# Reading the interface of a minibinder for antibiotic biosynthesis monooxygenase

The starting design is a 94-residue helical minibinder that rests its first and third helices and its N-terminal loop against an antibiotic biosynthesis monooxygenase from Pseudomonadota. All structures and binding changes here are computed, and none was confirmed by measurement.

Target: MFKPLIAAVTLALAGGARAQPVVLINPFEVSPGQEEVALRAWEQSAEFLAKQPGYRSTRLHRALLSNARFTFINVAEWDSMEAFEMATRAMQGERREPPPEGVKSNPALYQVIRN

Starting binder: NNNSWYNKPMPKEFLFNVINSMKTRVEALLEILKDEKGSKLYKQLKKLEKALDKAEKKLKKVDEDDEEKKQKIIKILMKLYAALEKLADAIAAQ

A model of the two together, with the target as the first chain:
């Protein structure tokens, strides 16, 4: 049975594509010997972002084989593109260390299109 | 390097779009509560609506190249976004 009040609130919150959940996928190219530097930089960003409205989760993955192009891949879930963009733009305004040498990130937003 | 939208200057248009999106959501929630205009939740939504109007007026006065003031606005909007989510949750729990 459909619960009308919850459905009405859900529809009100979904008032456009900006309310749809998004997935950040950020692969990292990491020079040999720079893995710990990359992890520390990632942890600083993750600590900030995890406190922001609309944050759902993040999981950092490490490549199992040494010939993989991307040593790490971060996968994060956010309530909406708006929430993600607000959080990341607010993070740009914080004092931050420069990007570590030998670590290149490739972030982009995705949506689930198949389950 | 500014090819990533994470590293780009923040357009005022983005901030206006966030404000308008939240206003639309507040108006929809007020409509859900139209027969409860004396309720605490309805009054809190009206306060949030006024805060969004105030943020919009502030933003109109901010120069497009003033990243510091735009950063102050985004922090205000993040607090309003969190308040909106709490109110929506409370309304859904009724």
């Amino acid at each position: 049975m459909f619960k009308p009040l919850i459905a009405a609130v859900t529809l009100a919150l979904a008032g456009g594509a900006r309310a749809q959940p998004v997935v950040l996928i950020n692969p990292f190219e990491v020079s040999p010997g720079q893995e710990e530097v990359a992890l520390r930089a990632w942890e600083q960003s993750a600590e900030f972002l995890a406190k922001q409205p609309g944050y759902r989760s993040t999981r950092l993955h490490r490549a199992l084989l040494s010939n993989a192009r991307f040593t790490f891949i971060n996968v994060a879930e956010w309530d909406s593109m708006e929430a993600f963009e607000m959080a990341t733009r607010a993070m740009q305004g914080e004092r931050r260390e420069p990007p570590p040498e030998g670590v290149k990130s490739n972030p982009a937003l995705y949506q689930v299109i198949r389950n | 390097n500014n090819n990533s939208w994470y590293n780009k200057p923040m357009p005022k248009e983005f901030l206006f779009n966030v404000i308008n999106s939240m206003k639309t959501r507040v108006e929809a929630l007020l409509e859900i509560l139209k027969d409860e205009k004396g309720s605490k939740l309805y009054k809190q939504l009206k306060k949030l609506e006024k805060a969004l109007d105030k943020a919009e007026k502030k933003l109109k006065k901010v120069d497009e190249d003033d990243e510091e003031k735009k950063q102050k606005i985004i922090k205000i909007l993040m607090k309003l976004y969190a308040a909106l989510e709490k109110l929506a949750d409370a309304i859904a729990a009724q």

Binder Phe14, Val18, Ile74, Met78 and Tyr81 surround Met86 on a target helix. The binder's loop reaches target Phe84 and Gln92, while parts of both helices meet the target's N-terminal stretch.

## Contacts on the loop and both helices

Candidate 1 puts phenylalanine in place of Tyr6 and leucine in place of Ile74. Tyr6 touches target Phe84, Thr88 and Pro107 and makes a backbone hydrogen bond to Gln92, while Ile74 touches target Met86 and Ala90. The model expects binding to rise sharply, and both mutations carry forward. Phe6 has no steady contact here, though later models place it against target Met91 and Gln92. Leu74 adds target Arg89, perhaps through a better fit, but neither mutation can be credited alone.

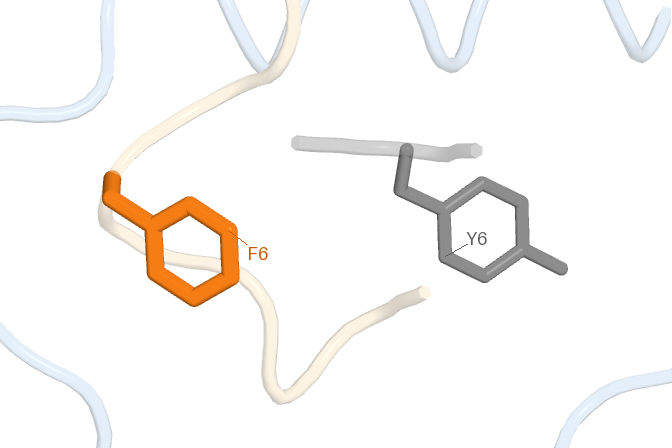
Phenylalanine (orange) in place of Tyr6 (gray), with the old binder laid onto the new pose; target residues, blue in close-ups, are too distant to draw. Here and below, any dashes link polar atoms that lie close in one sampled model; the description keeps to bonds found in a majority of the models.

Candidate 2 has asparagine in place of Leu29, which now only grazes target Leu13. Predicted affinity goes up, making this the best design so far. Asn29 touches target Ala17 and hydrogen-bonds to its backbone, and binder Ala28 gains contact with target Gly16. An amide probably suits this loop's exposed backbone better than a hydrocarbon does.

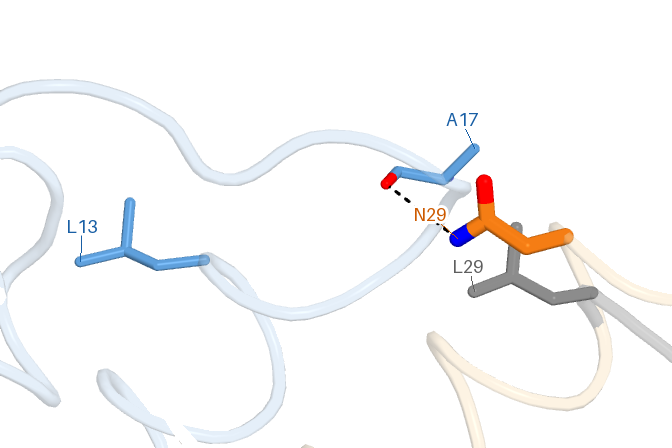
Asparagine in place of Leu29, with target Leu13 and Ala17.

Candidate 3 combines lysine in place of Leu77, which brushes target Met86, with aspartate in place of Glu85, which sits near the like-charged target Asp79. It is predicted to bind far more loosely than the best design so far and is dropped. The model finds no convincing docked arrangement. A charge beside the hydrophobic patch may be costly, and aspartate keeps the negative charge at 85, but the effects cannot be separated.

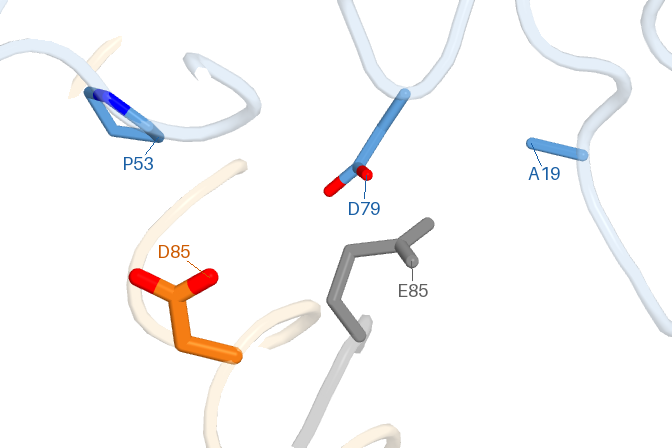
Aspartate in place of Glu85, laid onto the earlier pose, with target Ala19, Pro53 and Asp79.

## The N-terminal loop and the end of helix 3

Candidate 4 has tyrosine in place of Asn7, which skims target Gln92. The model expects binding to hold, so Asn7 stays. The ring only grazes target Arg96, apparently finding little to lie against.

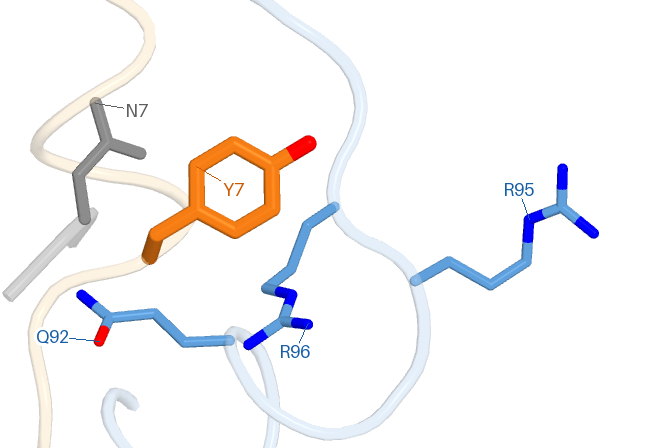
Tyrosine in place of Asn7, with target Gln92, Arg95 and Arg96.

Candidate 5 pairs glycine in place of Asn7 with glutamate in place of Ala92, a residue in slight contact with target Arg18. Predicted affinity stays about the same, and neither is kept. Gly7 still skims target Gln92, while binder Glu92 and Glu85 both form salt bridges with target Arg18. Exposed ion pairs often gain little, because each charge must give up water.

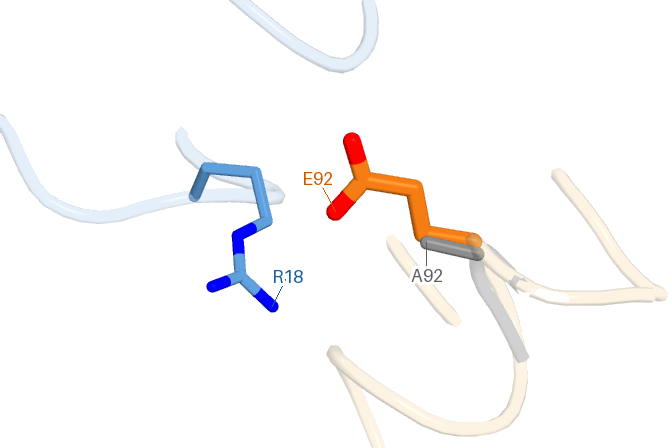
Glutamate in place of Ala92, with target Arg18.

Candidate 6 puts alanine in place of Trp5, which touches target Phe84 and Pro107 and makes a backbone hydrogen bond to Gln92. It is predicted to bind much like the best design so far and is not adopted. The hydrogen bond survives while the ring's contacts vanish, suggesting that this large side chain contributes little.

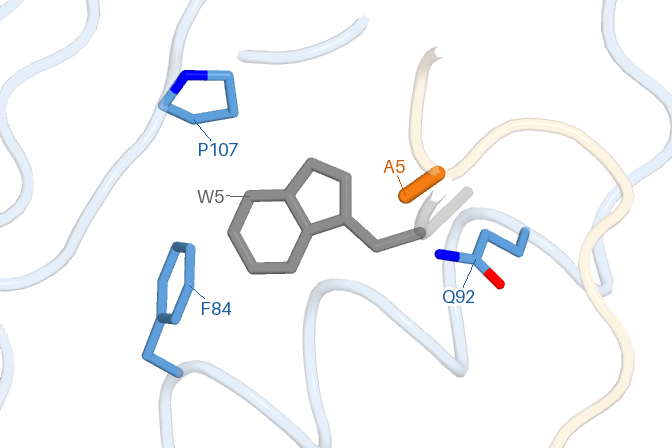
Alanine in place of Trp5, with target Phe84, Gln92 and Pro107.

## Along the target helix

Candidate 7 has valine in place of Leu74 and aspartate in place of Met78. Leu74 covers target Met86, Arg89 and Ala90, and Met78 touches target Gln52, Pro53, Met86 and Ala90. The model expects binding to fall steeply, so both are discarded. No reliable pose emerges. Shortening one hydrophobic side chain and burying a charge beside it could each disrupt this patch.

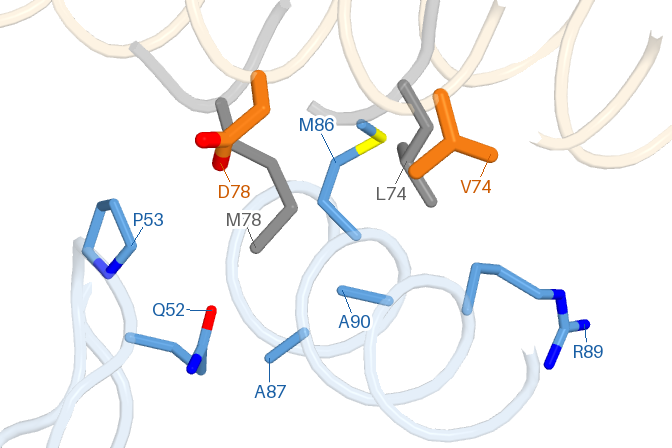
Aspartate in place of Met78 and valine in place of Leu74, with target Pro53, Met86, Arg89 and Ala90.

Candidate 8 puts histidine in place of Gln71, which hydrogen-bonds to the backbone of target Arg89 and touches Gly93. Predicted affinity is essentially unchanged, and Gln71 stays. Histidine only brushes those residues, so the hydrogen bond seems dispensable.

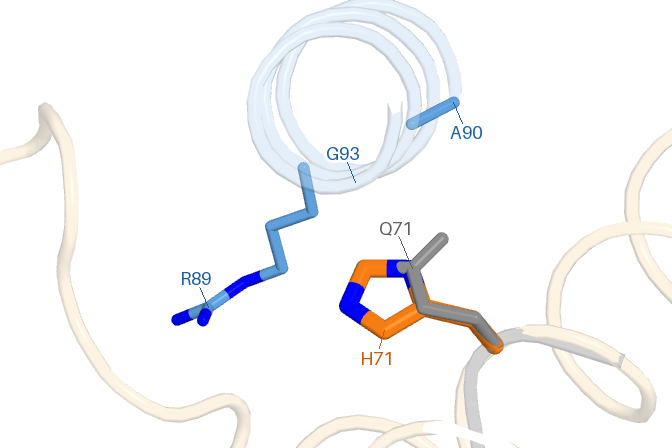
Histidine in place of Gln71, with target Arg89, Ala90 and Gly93.

Candidate 9 has leucine in place of Phe6 and methionine in place of Phe14. Phe6 touches target Met91 and Gln92, with a backbone hydrogen bond to the latter, and Phe14 touches target Glu85, Met86 and Arg89. The pair is predicted to bind about as tightly as the best design so far and is set aside. Leu6 retains only the hydrogen bond, and Met14 loses target Met86. New backbone hydrogen bonds from binder Lys8 to target Arg89 and Gln92 may compensate.

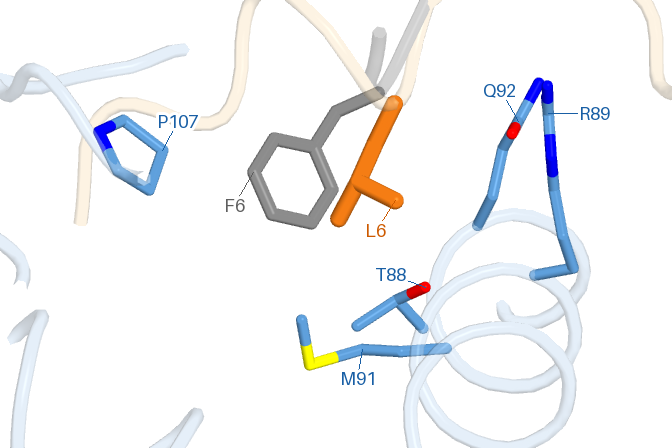
Leucine in place of Phe6, with target Arg89, Met91 and Gln92.

Candidate 10 puts alanine in place of Leu74, the side chain over target Met86, Arg89 and Ala90. The model expects a large fall in binding, and leucine stays. Ala74 makes no lasting contact, and binder Gln71 loses its hold on the target too. This single mutation points to a need for hydrophobic bulk here, consistent with the valine-containing candidate.

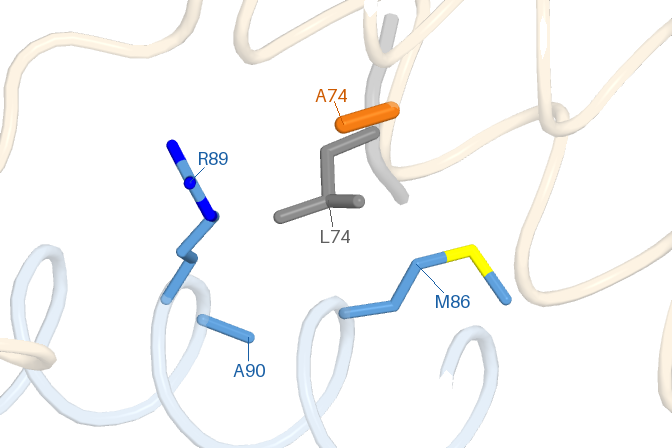
Alanine in place of Leu74, with target Met86, Arg89 and Ala90.

## Helix 1 and the interface rim

Candidate 11 has lysine in place of Arg25, which rests against target Ala19. Predicted affinity goes down, so arginine remains. Lysine merely skims target Ala14 and Ala19, and binder Ala28 loses target Gly16. Since the charge is preserved, the difference may lie in arginine's flat, polar end group.

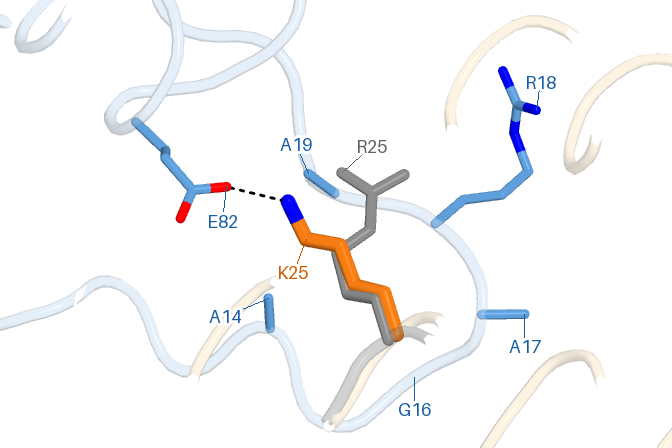
Lysine in place of Arg25, with target Ala14, Gly16 and Ala19.

Candidate 12 combines threonine in place of Phe6, the neighbor of target Met91 and Gln92, with glutamine in place of Arg25, beside target Ala19. It is predicted to bind on a par with the best design so far and is not kept. The pose shifts, and Thr6 keeps just the backbone hydrogen bond to target Gln92. Gln25 touches target Ala17 and Arg18 and hydrogen-bonds to the Ala17 backbone, which may stand in for arginine's contact.

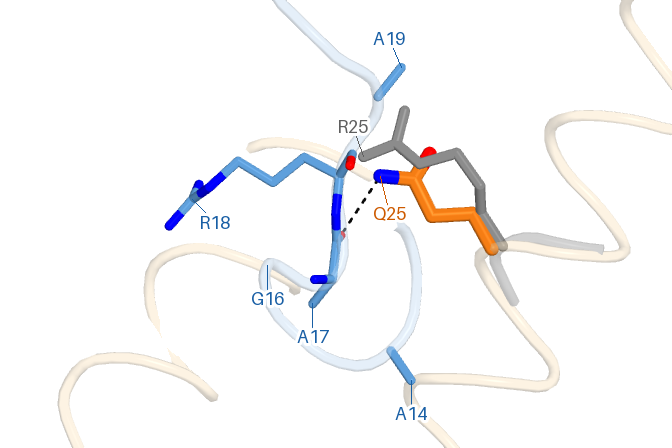
Glutamine in place of Arg25, with target Ala17, Arg18 and Ala19.

Candidate 13 has alanine in place of Glu13, which has no steady target partner, and tyrosine in place of Gln71, which meets target Arg89 and Gly93. The model expects binding to hold, and neither carries forward. Ala13 also stays clear of the target. Tyr71 touches target Ala90 and Gly93 and hydrogen-bonds to Glu94, apparently an even trade.

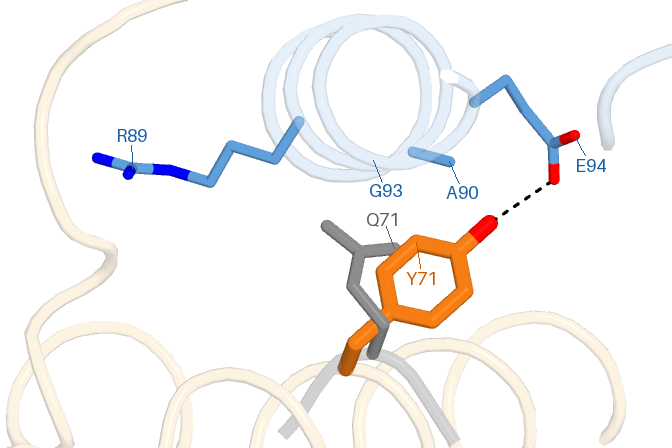
Tyrosine in place of Gln71, with target Arg89, Ala90, Gly93 and Glu94.

Candidate 14 puts valine in place of Ile32, which grazes target Ala17. Predicted affinity stays about level, so isoleucine remains. Valine loses that faint contact, which was probably worth little.

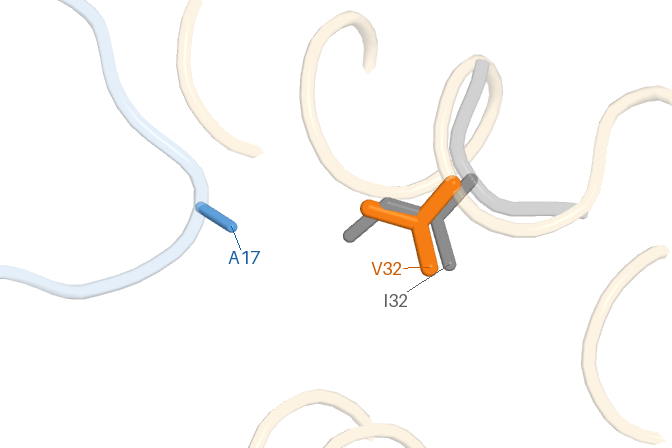
Valine in place of Ile32, with target Ala17.

Candidate 15 has glutamate in place of Arg25, beside target Ala19, and methionine in place of Lys75, which forms a salt bridge with target Glu94. It is predicted to bind more loosely than the best design so far and is dropped. The pose shifts, with Glu25 against target Ala17 and Met75 against target Ala90, and binder Ala28 loses its contacts. The cost could come from the missing salt bridge, the disturbed loop contacts or both.

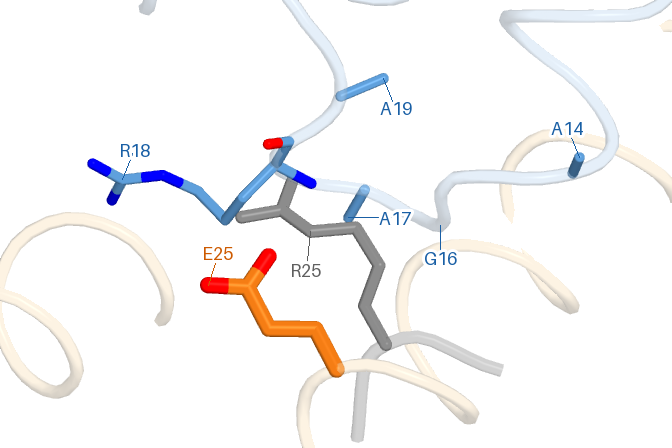
Glutamate in place of Arg25, with target Gly16, Ala17, Arg18 and Ala19.

Candidate 16 puts isoleucine in place of Glu13, a residue without a lasting target contact. The model expects binding to hold, and glutamate stays. Isoleucine finds no regular partner either.

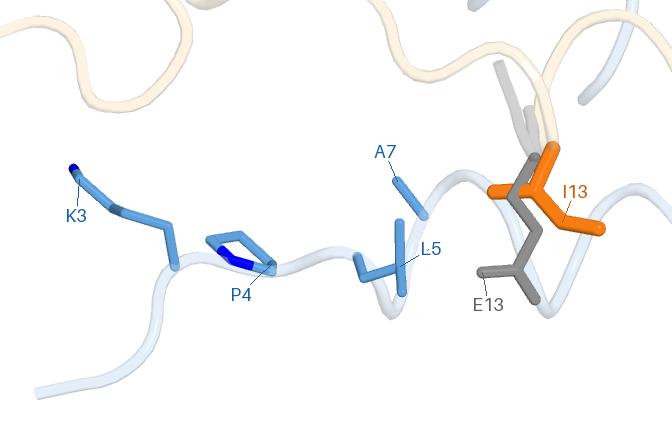
Isoleucine in place of Glu13, with target Lys3, Pro4, Leu5 and Ala7.

Candidate 17 tries phenylalanine in place of the same unengaged Glu13. Predicted affinity stays about the same, and it is not adopted. Even a ring makes no steady contact, so this position seems to lie outside the working interface.

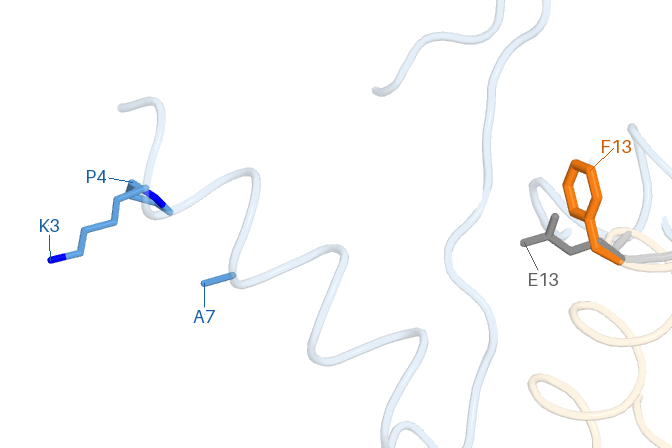
Phenylalanine in place of Glu13, with target Lys3, Pro4 and Ala7.

Candidate 18 has alanine in place of Ser21, which hydrogen-bonds to target Glu82. It is predicted to bind much like the best design so far, so serine stays. Alanine only brushes that glutamate, while binder Trp5 trades target Pro107 for Phe2, Lys3 and Pro99. The lost hydrogen bond may be one that water readily replaces.

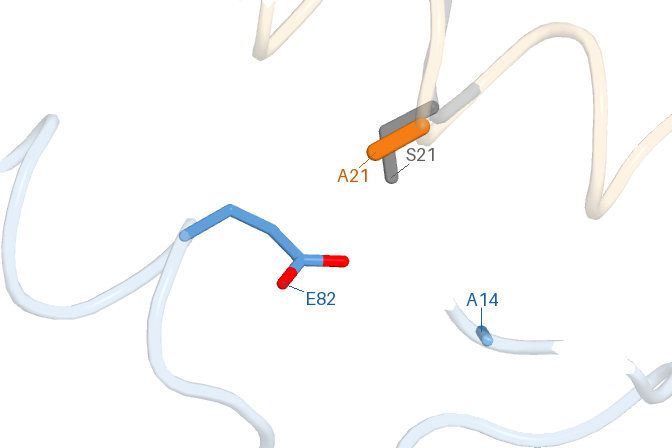
Alanine in place of Ser21, with target Ala14 and Glu82.

## The whole interface

The best design overall is candidate 2, carrying Phe6, Asn29 and Leu74, with predicted binding far better than the start.

Final binder: NNNSWFNKPMPKEFLFNVINSMKTRVEANLEILKDEKGSKLYKQLKKLEKALDKAEKKLKKVDEDDEEKKQKILKILMKLYAALEKLADAIAAQ

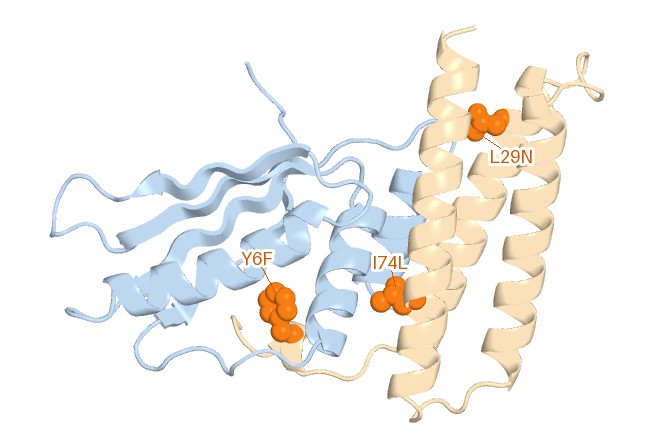
The final complex, with the target pale blue, the binder pale orange and side chains that differ from the start as orange spheres.

The predictions favor hydrophobic cover over target Met86, Ala90 and Pro53. Leucine at binder position 74 has the clearest support, with Met78 and Tyr81 completing the patch. They disfavor a small residue at 74, and charges at 77 or 78 look risky, although those were tried only in pairs.

Against the target loop from Gly16 to Ala19, the predictions favor polar binder side chains: asparagine at 29 and arginine at 25, where glutamine is tolerated in one pairing and lysine does worse. Binder Lys75 is prudent to keep opposite target Glu94, though its value is not isolated. The changes tried at binder positions 5, 7, 13, 21, 32, 71 and 92 make little predicted difference, even when they add a hydrogen bond or salt bridge.